The target was the MORN-repeat protein from Faustovirus.

Target sequence: MQEIHFPIEIWFEIMNHQPMTYEVISRLSRWHYEGVADKLQYYKIASCKKVVEYDKKYYILPNGKHHGREVCYYASGKVRYECDYVDGKKHGKEIWYYKSGKIRWMNNYVDDKKHGKEVCYYASGKVLKECNYVDDNRHGKEICYYKSGEVEYEYNYVDDQRCV

Starting binder: QPSKREIVERFEAFVDRLRAQGRLGDDPVVPPDTQDALEDFLDAQGAGEELQTELLDALADGRRPPADAVLN

Co-folded model of the target and the binder:
Amino acid sequence: MQEIHFPIEIWFEIMNHQPMTYEVISRLSRWHYEGVADKLQYYKIASCKKVVEYDKKYYILPNGKHHGREVCYYASGKVRYECDYVDGKKHGKEIWYYKSGKIRWMNNYVDDKKHGKEVCYYASGKVLKECNYVDDNRHGKEICYYKSGEVEYEYNYVDDQRCV
Amino acid sequence: QPSKREIVERFEAFVDRLRAQGRLGDDPVVPPDTQDALEDFLDAQGAGEELQTELLDALADGRRPPADAVLN
Repeated sequence: MQEIHFPIEIWFEIMNHQPMTYEVISRLSRWHYEGVADKLQYYKIASCKKVVEYDKKYYILPNGKHHGREVCYYASGKVRYECDYVDGKKHGKEIWYYKSGKIRWMNNYVDDKKHGKEVCYYASGKVLKECNYVDDNRHGKEICYYKSGEVEYEYNYVDDQRCV
Repeated sequence: QPSKREIVERFEAFVDRLRAQGRLGDDPVVPPDTQDALEDFLDAQGAGEELQTELLDALADGRRPPADAVLN
């Protein structure tokens, strides 16, 4: 089958007028790829359908996968939870909140696996616990604090195994 | 209207019930549904934001496993 090649400006015009076709367009021409990575990401986002439910808002690609930010709410209307998705997988920050609106728990994902720092907070806003992950495994320091701010314990992990 | 002392006692009893139900363990990070229940309970008792913060923080501060407490 012969590939169809349009000038890159024409592909942008098509994607701007028909956001739901970005998946088809993104597969048609290799040369888009070199000069348009940021713009392709914009059109992928623009193709998402926003879904609004009673207690949450999120975005889905034409194939039904989550893509973009999901936000869940308490009955009061305050944010309870938010998380970033890429192609149906958690990718970016995940944040949980107390009803007061203070951050309760924050962590990071890469392709549905915890990766990077995780921090949990007291309701007062003080740090309760912090730890680090690599591909869902604890790796590095885990520090837990008393409400006073004093360190309760500190452990080191290598591949989910506690070290001295 | 319940006093501060009464709210604290009722909260402790509620926490005991959650532990007996397996909804609350030793992890300082409380499961989301259990956290909702804790905050909803305190709201229902008429606890102000300051008292709720004190009780939630005290719960988190006191969740050391018994074995770890014995070691130090």

All structures and binding changes here were predicted by computation, not observed experimentally.

## Trial 1

D57I was paired with R64N. Binder D57, on helix 3, lay against target Y122, A123 and K147 and hydrogen-bonded to S124 and the A123 and S124 backbone; loop residue R64 had no steady contact. Predicted binding heavily favored the starting design, which remained the current lead. The variant could not be placed reliably, perhaps because isoleucine cannot accept those hydrogen bonds.

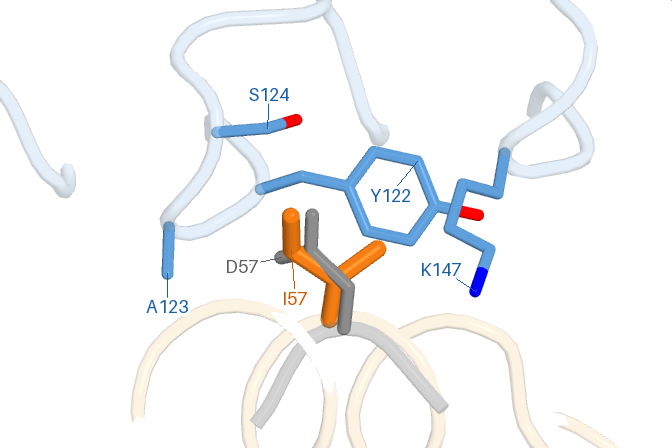
D57I overlaid on the lead's pose beside target Y122, A123, S124 and K147, with the old side chain gray, the new orange and the target blue. Only one of the repeated predictions is pictured each time, with dashes for its possible hydrogen bonds; the text counts only contacts that most of the models share.

## Trial 2

D57N was combined with E39D, on helix 2, where E39 rested on target K99 and hydrogen-bonded to its backbone. The variant was predicted to bind less favorably than the current lead. N57 kept its hydrogen bonds but lost the K147 contact, the shorter D39 lost its backbone bond, and binder Q35 left target Y98. Reduced charge or reach could have been responsible.

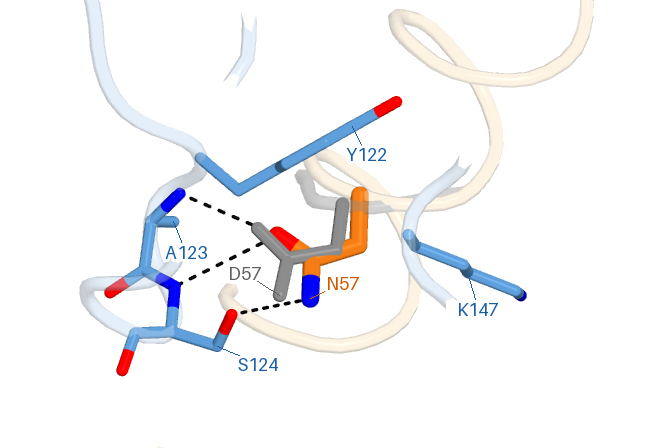
D57N with target Y122, A123, S124 and K147.

## Trial 3

D57S changed the same hydrogen-bonding aspartate, and R64K the noncontacting arginine. When they were modeled, the complex was strongly destabilized. No dependable pose emerged; serine, though polar, may have been too short and lacked the charge to replace aspartate.

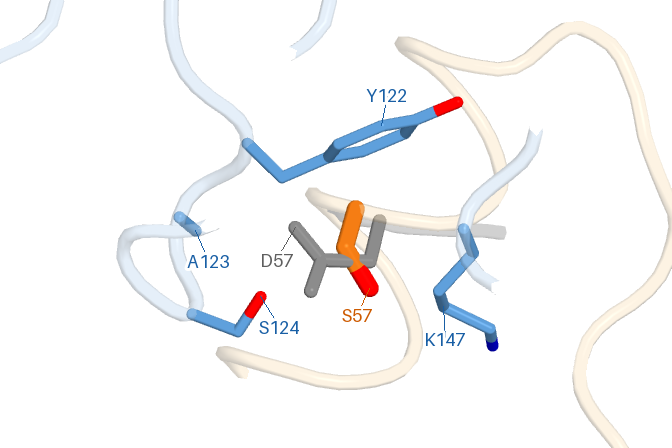
D57S overlaid on the lead's pose, with target Y122, A123, S124 and K147.

## Trial 4

D36Q, on helix 2, replaced the salt-bridge partner of target R80 and came with R64W. The predicted advantage went to the current lead. Q36 only grazed R80 and W64 found no lasting contact, making the lost charge pair the likelier cause.

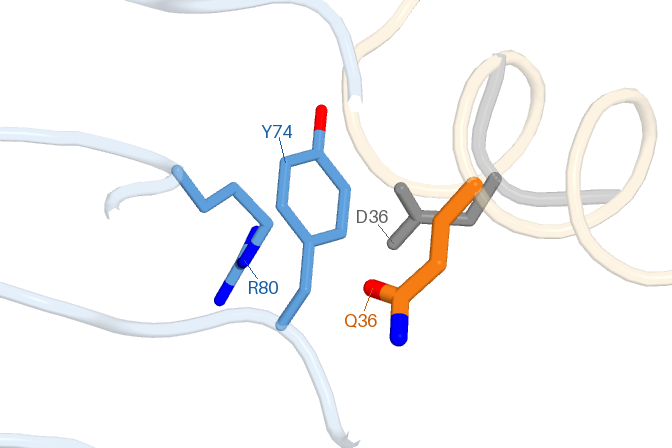
D36Q with target Y74 and R80.

## Trial 5

D57I again replaced the aspartate at the target's Y122–S124 loop, now with R64H. The variant was predicted to bind far less favorably and had no reliable pose. The same result with different residues at 64 pointed toward I57 as the cause.

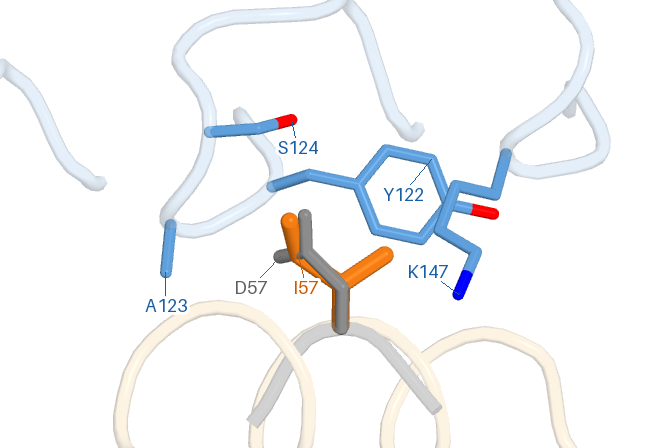
D57I overlaid on the lead's pose, near target Y122, A123, S124 and K147.

## Trial 6

V29Y changed a binder loop residue resting on target C120. D61V changed a helix 3 residue that contacted target Y146 and K147 and hydrogen-bonded to Y122 and the K147 backbone. The modeled complex was greatly destabilized. Y29 moved to target W105, and V61 merely brushed Y122. New contacts from binder P65 and P66 to target tyrosines apparently could not offset the lost hydrogen bonds.

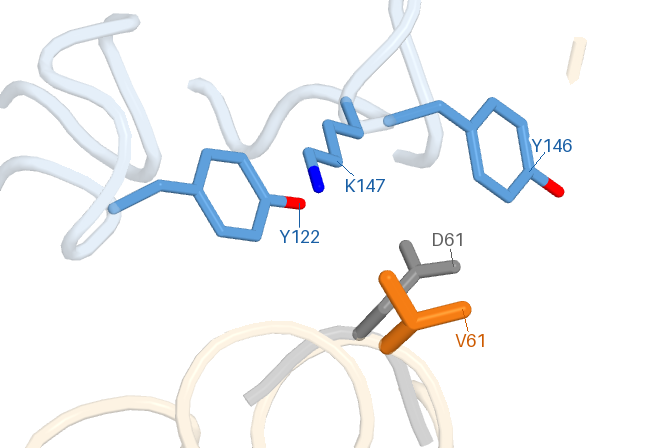
D61V with target Y122, Y146 and K147.

## Trial 7

P28L replaced a binder loop proline lying on target L128, and D61H the aspartate bonded to target Y122 and K147. The current lead had the advantage in predicted binding. L28 shifted to target C144 and Y153, while H61 touched only Y146. Added packing again seemed a poor exchange for the hydrogen bonds of D61.

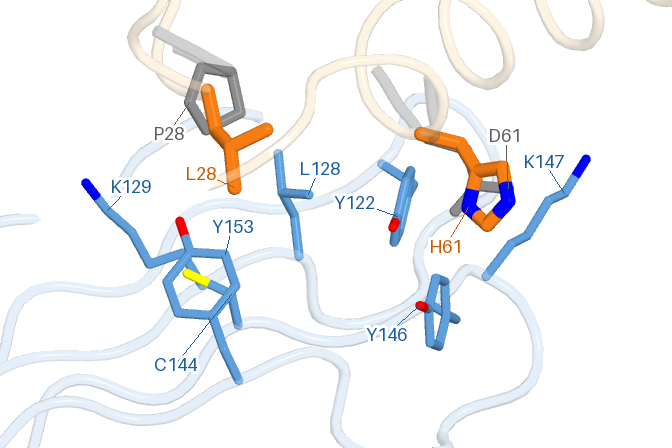
D61H and P28L with target Y122, L128, C144, Y146, K147 and Y153.

## Trial 8

D61S altered that aspartate alongside V70L, at a helix 4 position without steady target contact. Computed binding was less favorable than for the current lead. S61 scarcely reached target Y122 and K147, and L70 stayed off the interface, suggesting that a small hydroxyl could not stand in for the carboxylate.

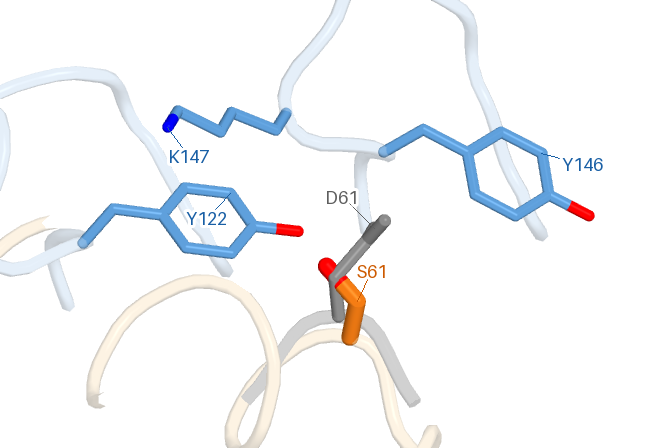
D61S with target Y122, Y146 and K147.

## Trial 9

D36N and D57L replaced the aspartates facing target R80 and the Y122–S124 loop, respectively. In the model, the complex was destabilized. The binder adopted a different pose, with N36 hydrogen-bonding to R80 and L57 lying on target W105, C120 and L128. Leucine may have suited that nonpolar patch better than the loop.

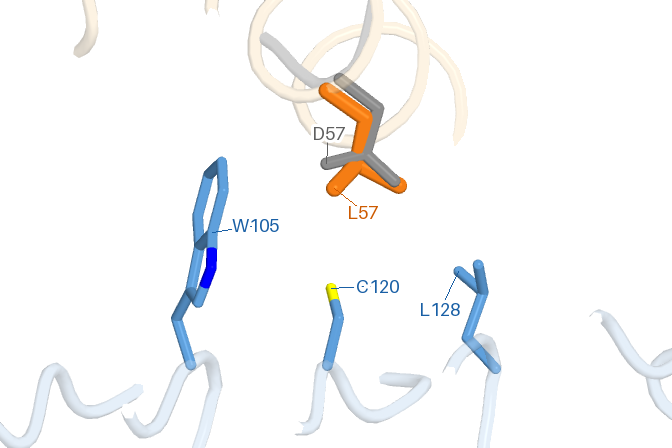
D57L with target W105, C120 and L128, the old binder laid onto the new pose.

## Trial 10

R17E, on helix 1, and G62K, in the loop after helix 3, changed residues with no steady target contact. The predicted advantage went to the variant, which became the current lead with both substitutions. Neither new residue engaged the target, so their contacts did not explain the gain. In this design, binder D57 also formed a salt bridge with target K147, possibly an indirect effect.

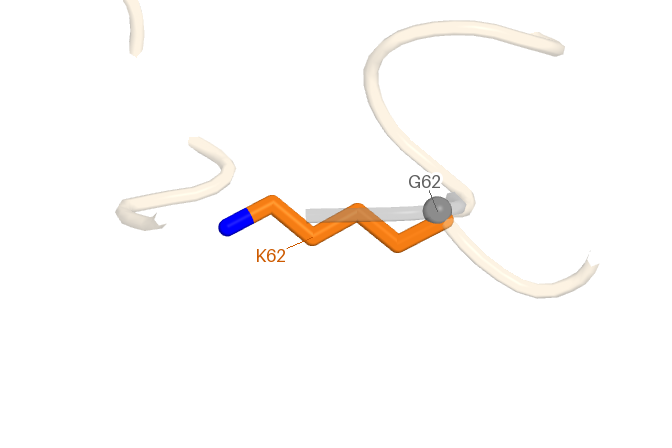
G62K, with no target residue close enough to draw.

## Trial 11

D57Y was paired with A60F, one helical turn away, where alanine sat against target Y122. The variant was predicted to bind much less favorably than the current lead. Its placement was uncertain, but the aromatic rings probably crowded the target loop while removing the polar contacts of D57.

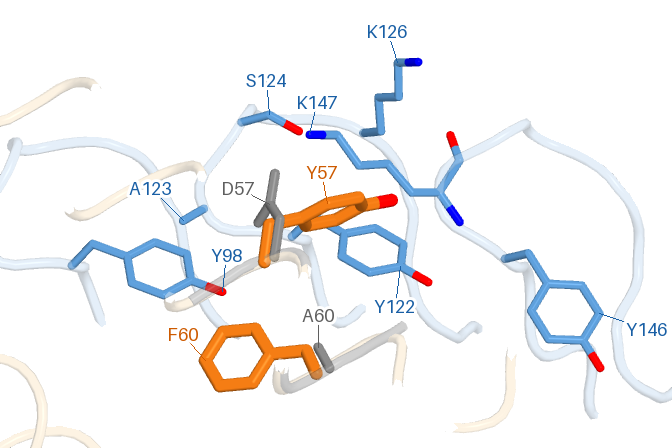
D57Y and A60F overlaid on the lead's pose, near target Y122, A123, S124 and K147.

## Trial 12

D27S and V29I changed a binder loop in which D27 now only grazed target K129 and V29 rested on C120. The modeled complex was essentially unaffected, and the current lead was retained. S27 had no steady contact, while I29 touched target W105 as well as C120. The aspartate seemed dispensable, and a slightly larger aliphatic residue seemed to fit at 29.

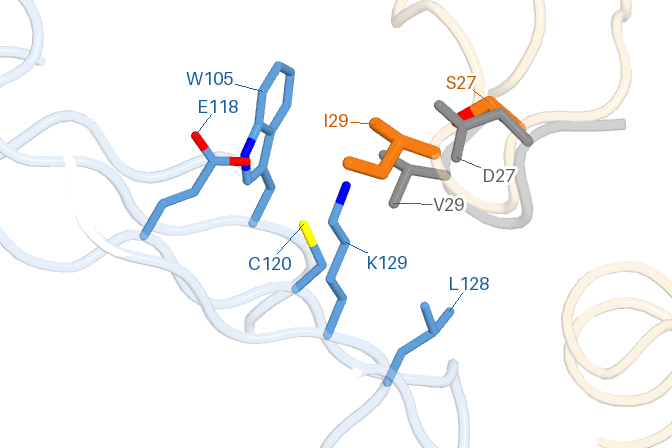
V29I and D27S with target W105, E118, C120, L128 and K129.

## Trial 13

V15L, on helix 1, and Q52K, on helix 3, replaced residues that did not consistently touch the target. Predicted binding favored the variant, so both were carried into the current lead. L15 stayed off the interface and K52 only brushed target K99, leaving the gain unexplained by contacts.

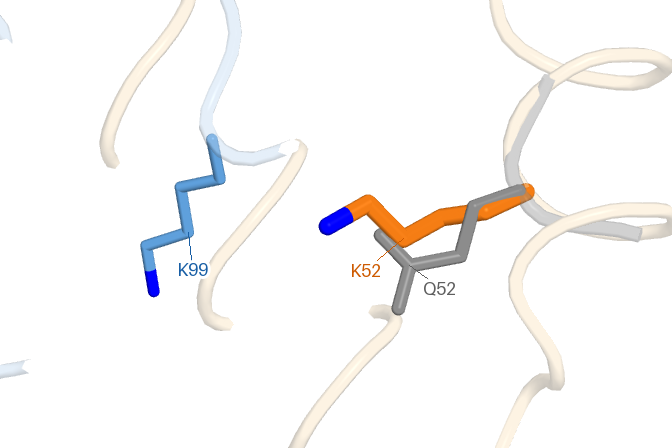
Q52K with target K99.

## Trial 14

D36A and D43R replaced helix 2 aspartates that formed salt bridges with target R80 and K99, respectively. Computed binding was far less favorable than for the current lead, with no trustworthy pose. Alanine could not pair with R80, and arginine probably repelled K99.

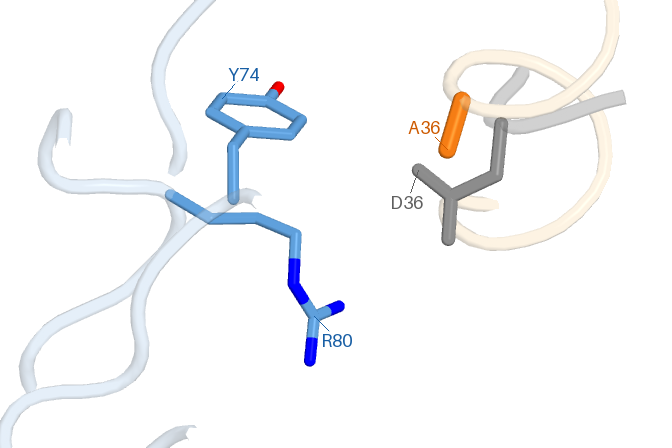
D36A with target Y74 and R80.

## Trial 15

P28E changed the proline on target L128, and E39K the glutamate bonded to the target's K99 backbone. When modeled, they severely destabilized the complex. No reliable pose was found. A charge against leucine and a lysine beside K99 were both plausible liabilities.

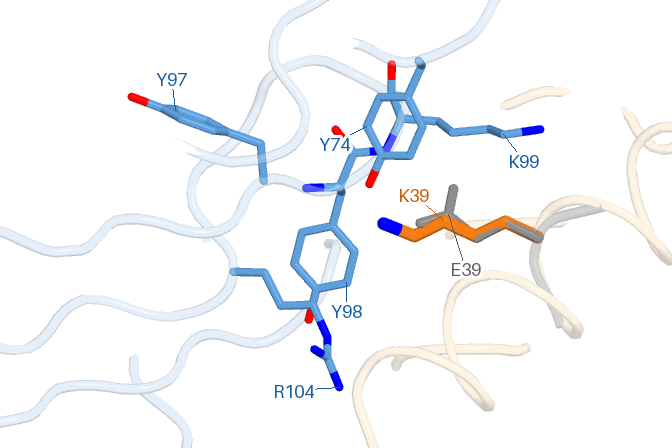
E39K overlaid on the lead's pose, near target Y98, K99 and R104.

## Trial 16

V29L replaced the valine now touching target C120 and L128, and D57Y the aspartate bonded to A123, S124 and K147. The current lead held a large predicted advantage. The binder docked differently, with L29 on target C72, Y81 and W96, and Y57 among W105, N107, K114 and E118. Losing D57 probably helped unseat the original pose.

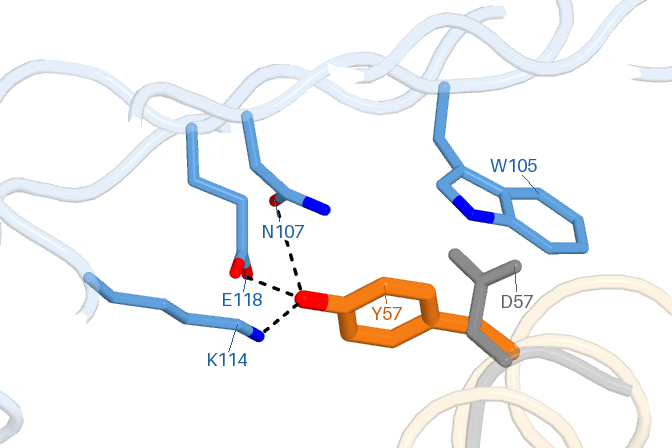
D57Y with target W105, N107, K114 and E118, the old binder laid onto the new pose.

## Trial 17

D43A and D61N replaced the aspartates engaging target K99 and the Y122/K147 site, respectively. The variant was predicted to bind far less favorably than the current lead. N61 kept its hydrogen bonds, but A43 lost contact, and binder R63 let go of target Y146 and E150. A new salt bridge from binder D68 to target R162 apparently did not compensate for these losses or the missing negative charges.

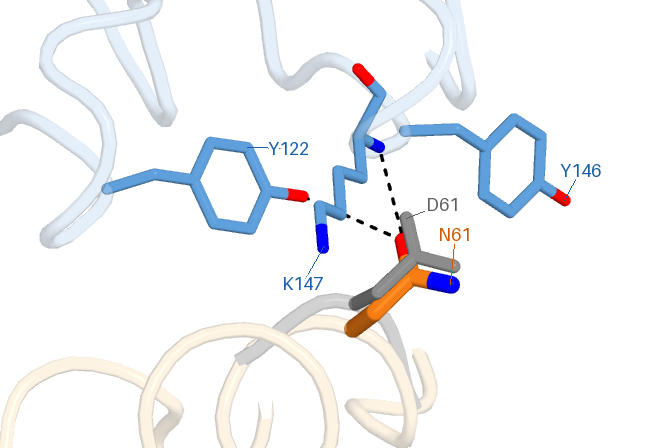
D61N with target Y122, Y146 and K147.

## Final design

The best design came from trial 13 and carried V15L, R17E, Q52K and G62K. It had a confidently modeled interface and was predicted to bind better than the start.

Final binder: QPSKREIVERFEAFLDELRAQGRLGDDPVVPPDTQDALEDFLDAQGAGEELKTELLDALADKRRPPADAVLN

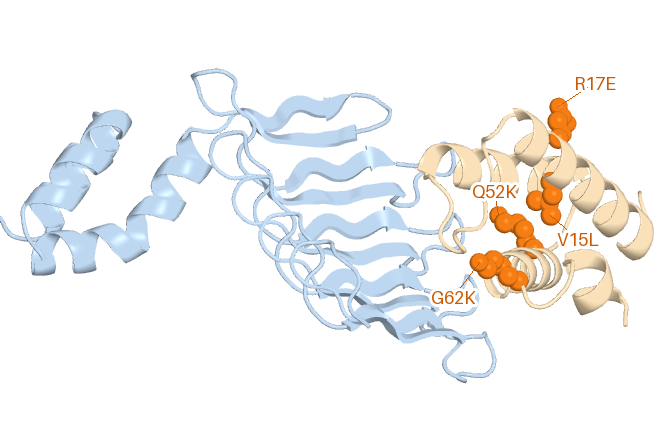
The final complex, with the target pale blue, the binder pale orange and the substituted side chains as orange spheres.

## What the target wanted

The predictions favored acidic binder residues facing the target's basic and polar groups. On helix 3, D57 engaged the Y122–S124 loop and K147, while D61 bonded to Y122 and K147. On helix 2, D36 paired with target R80, and E39, D40 and D43 gathered around K99. Every variant that replaced D36, E39, D43, D57 or D61 fared worse, although substitutions came in pairs and D40 was never varied.

Compact nonpolar residues appeared to suit the remaining patches: binder P28 and V29 (or I29) near target C120 and L128, P32 on W96 and W105, and A60 on Y122. The predictions argued against neutralizing or reversing the interface acids, even with amides, and against bulky or hydrophobic residues at 57 and 61. The gains came from positions with little or no target contact, with those acids left intact.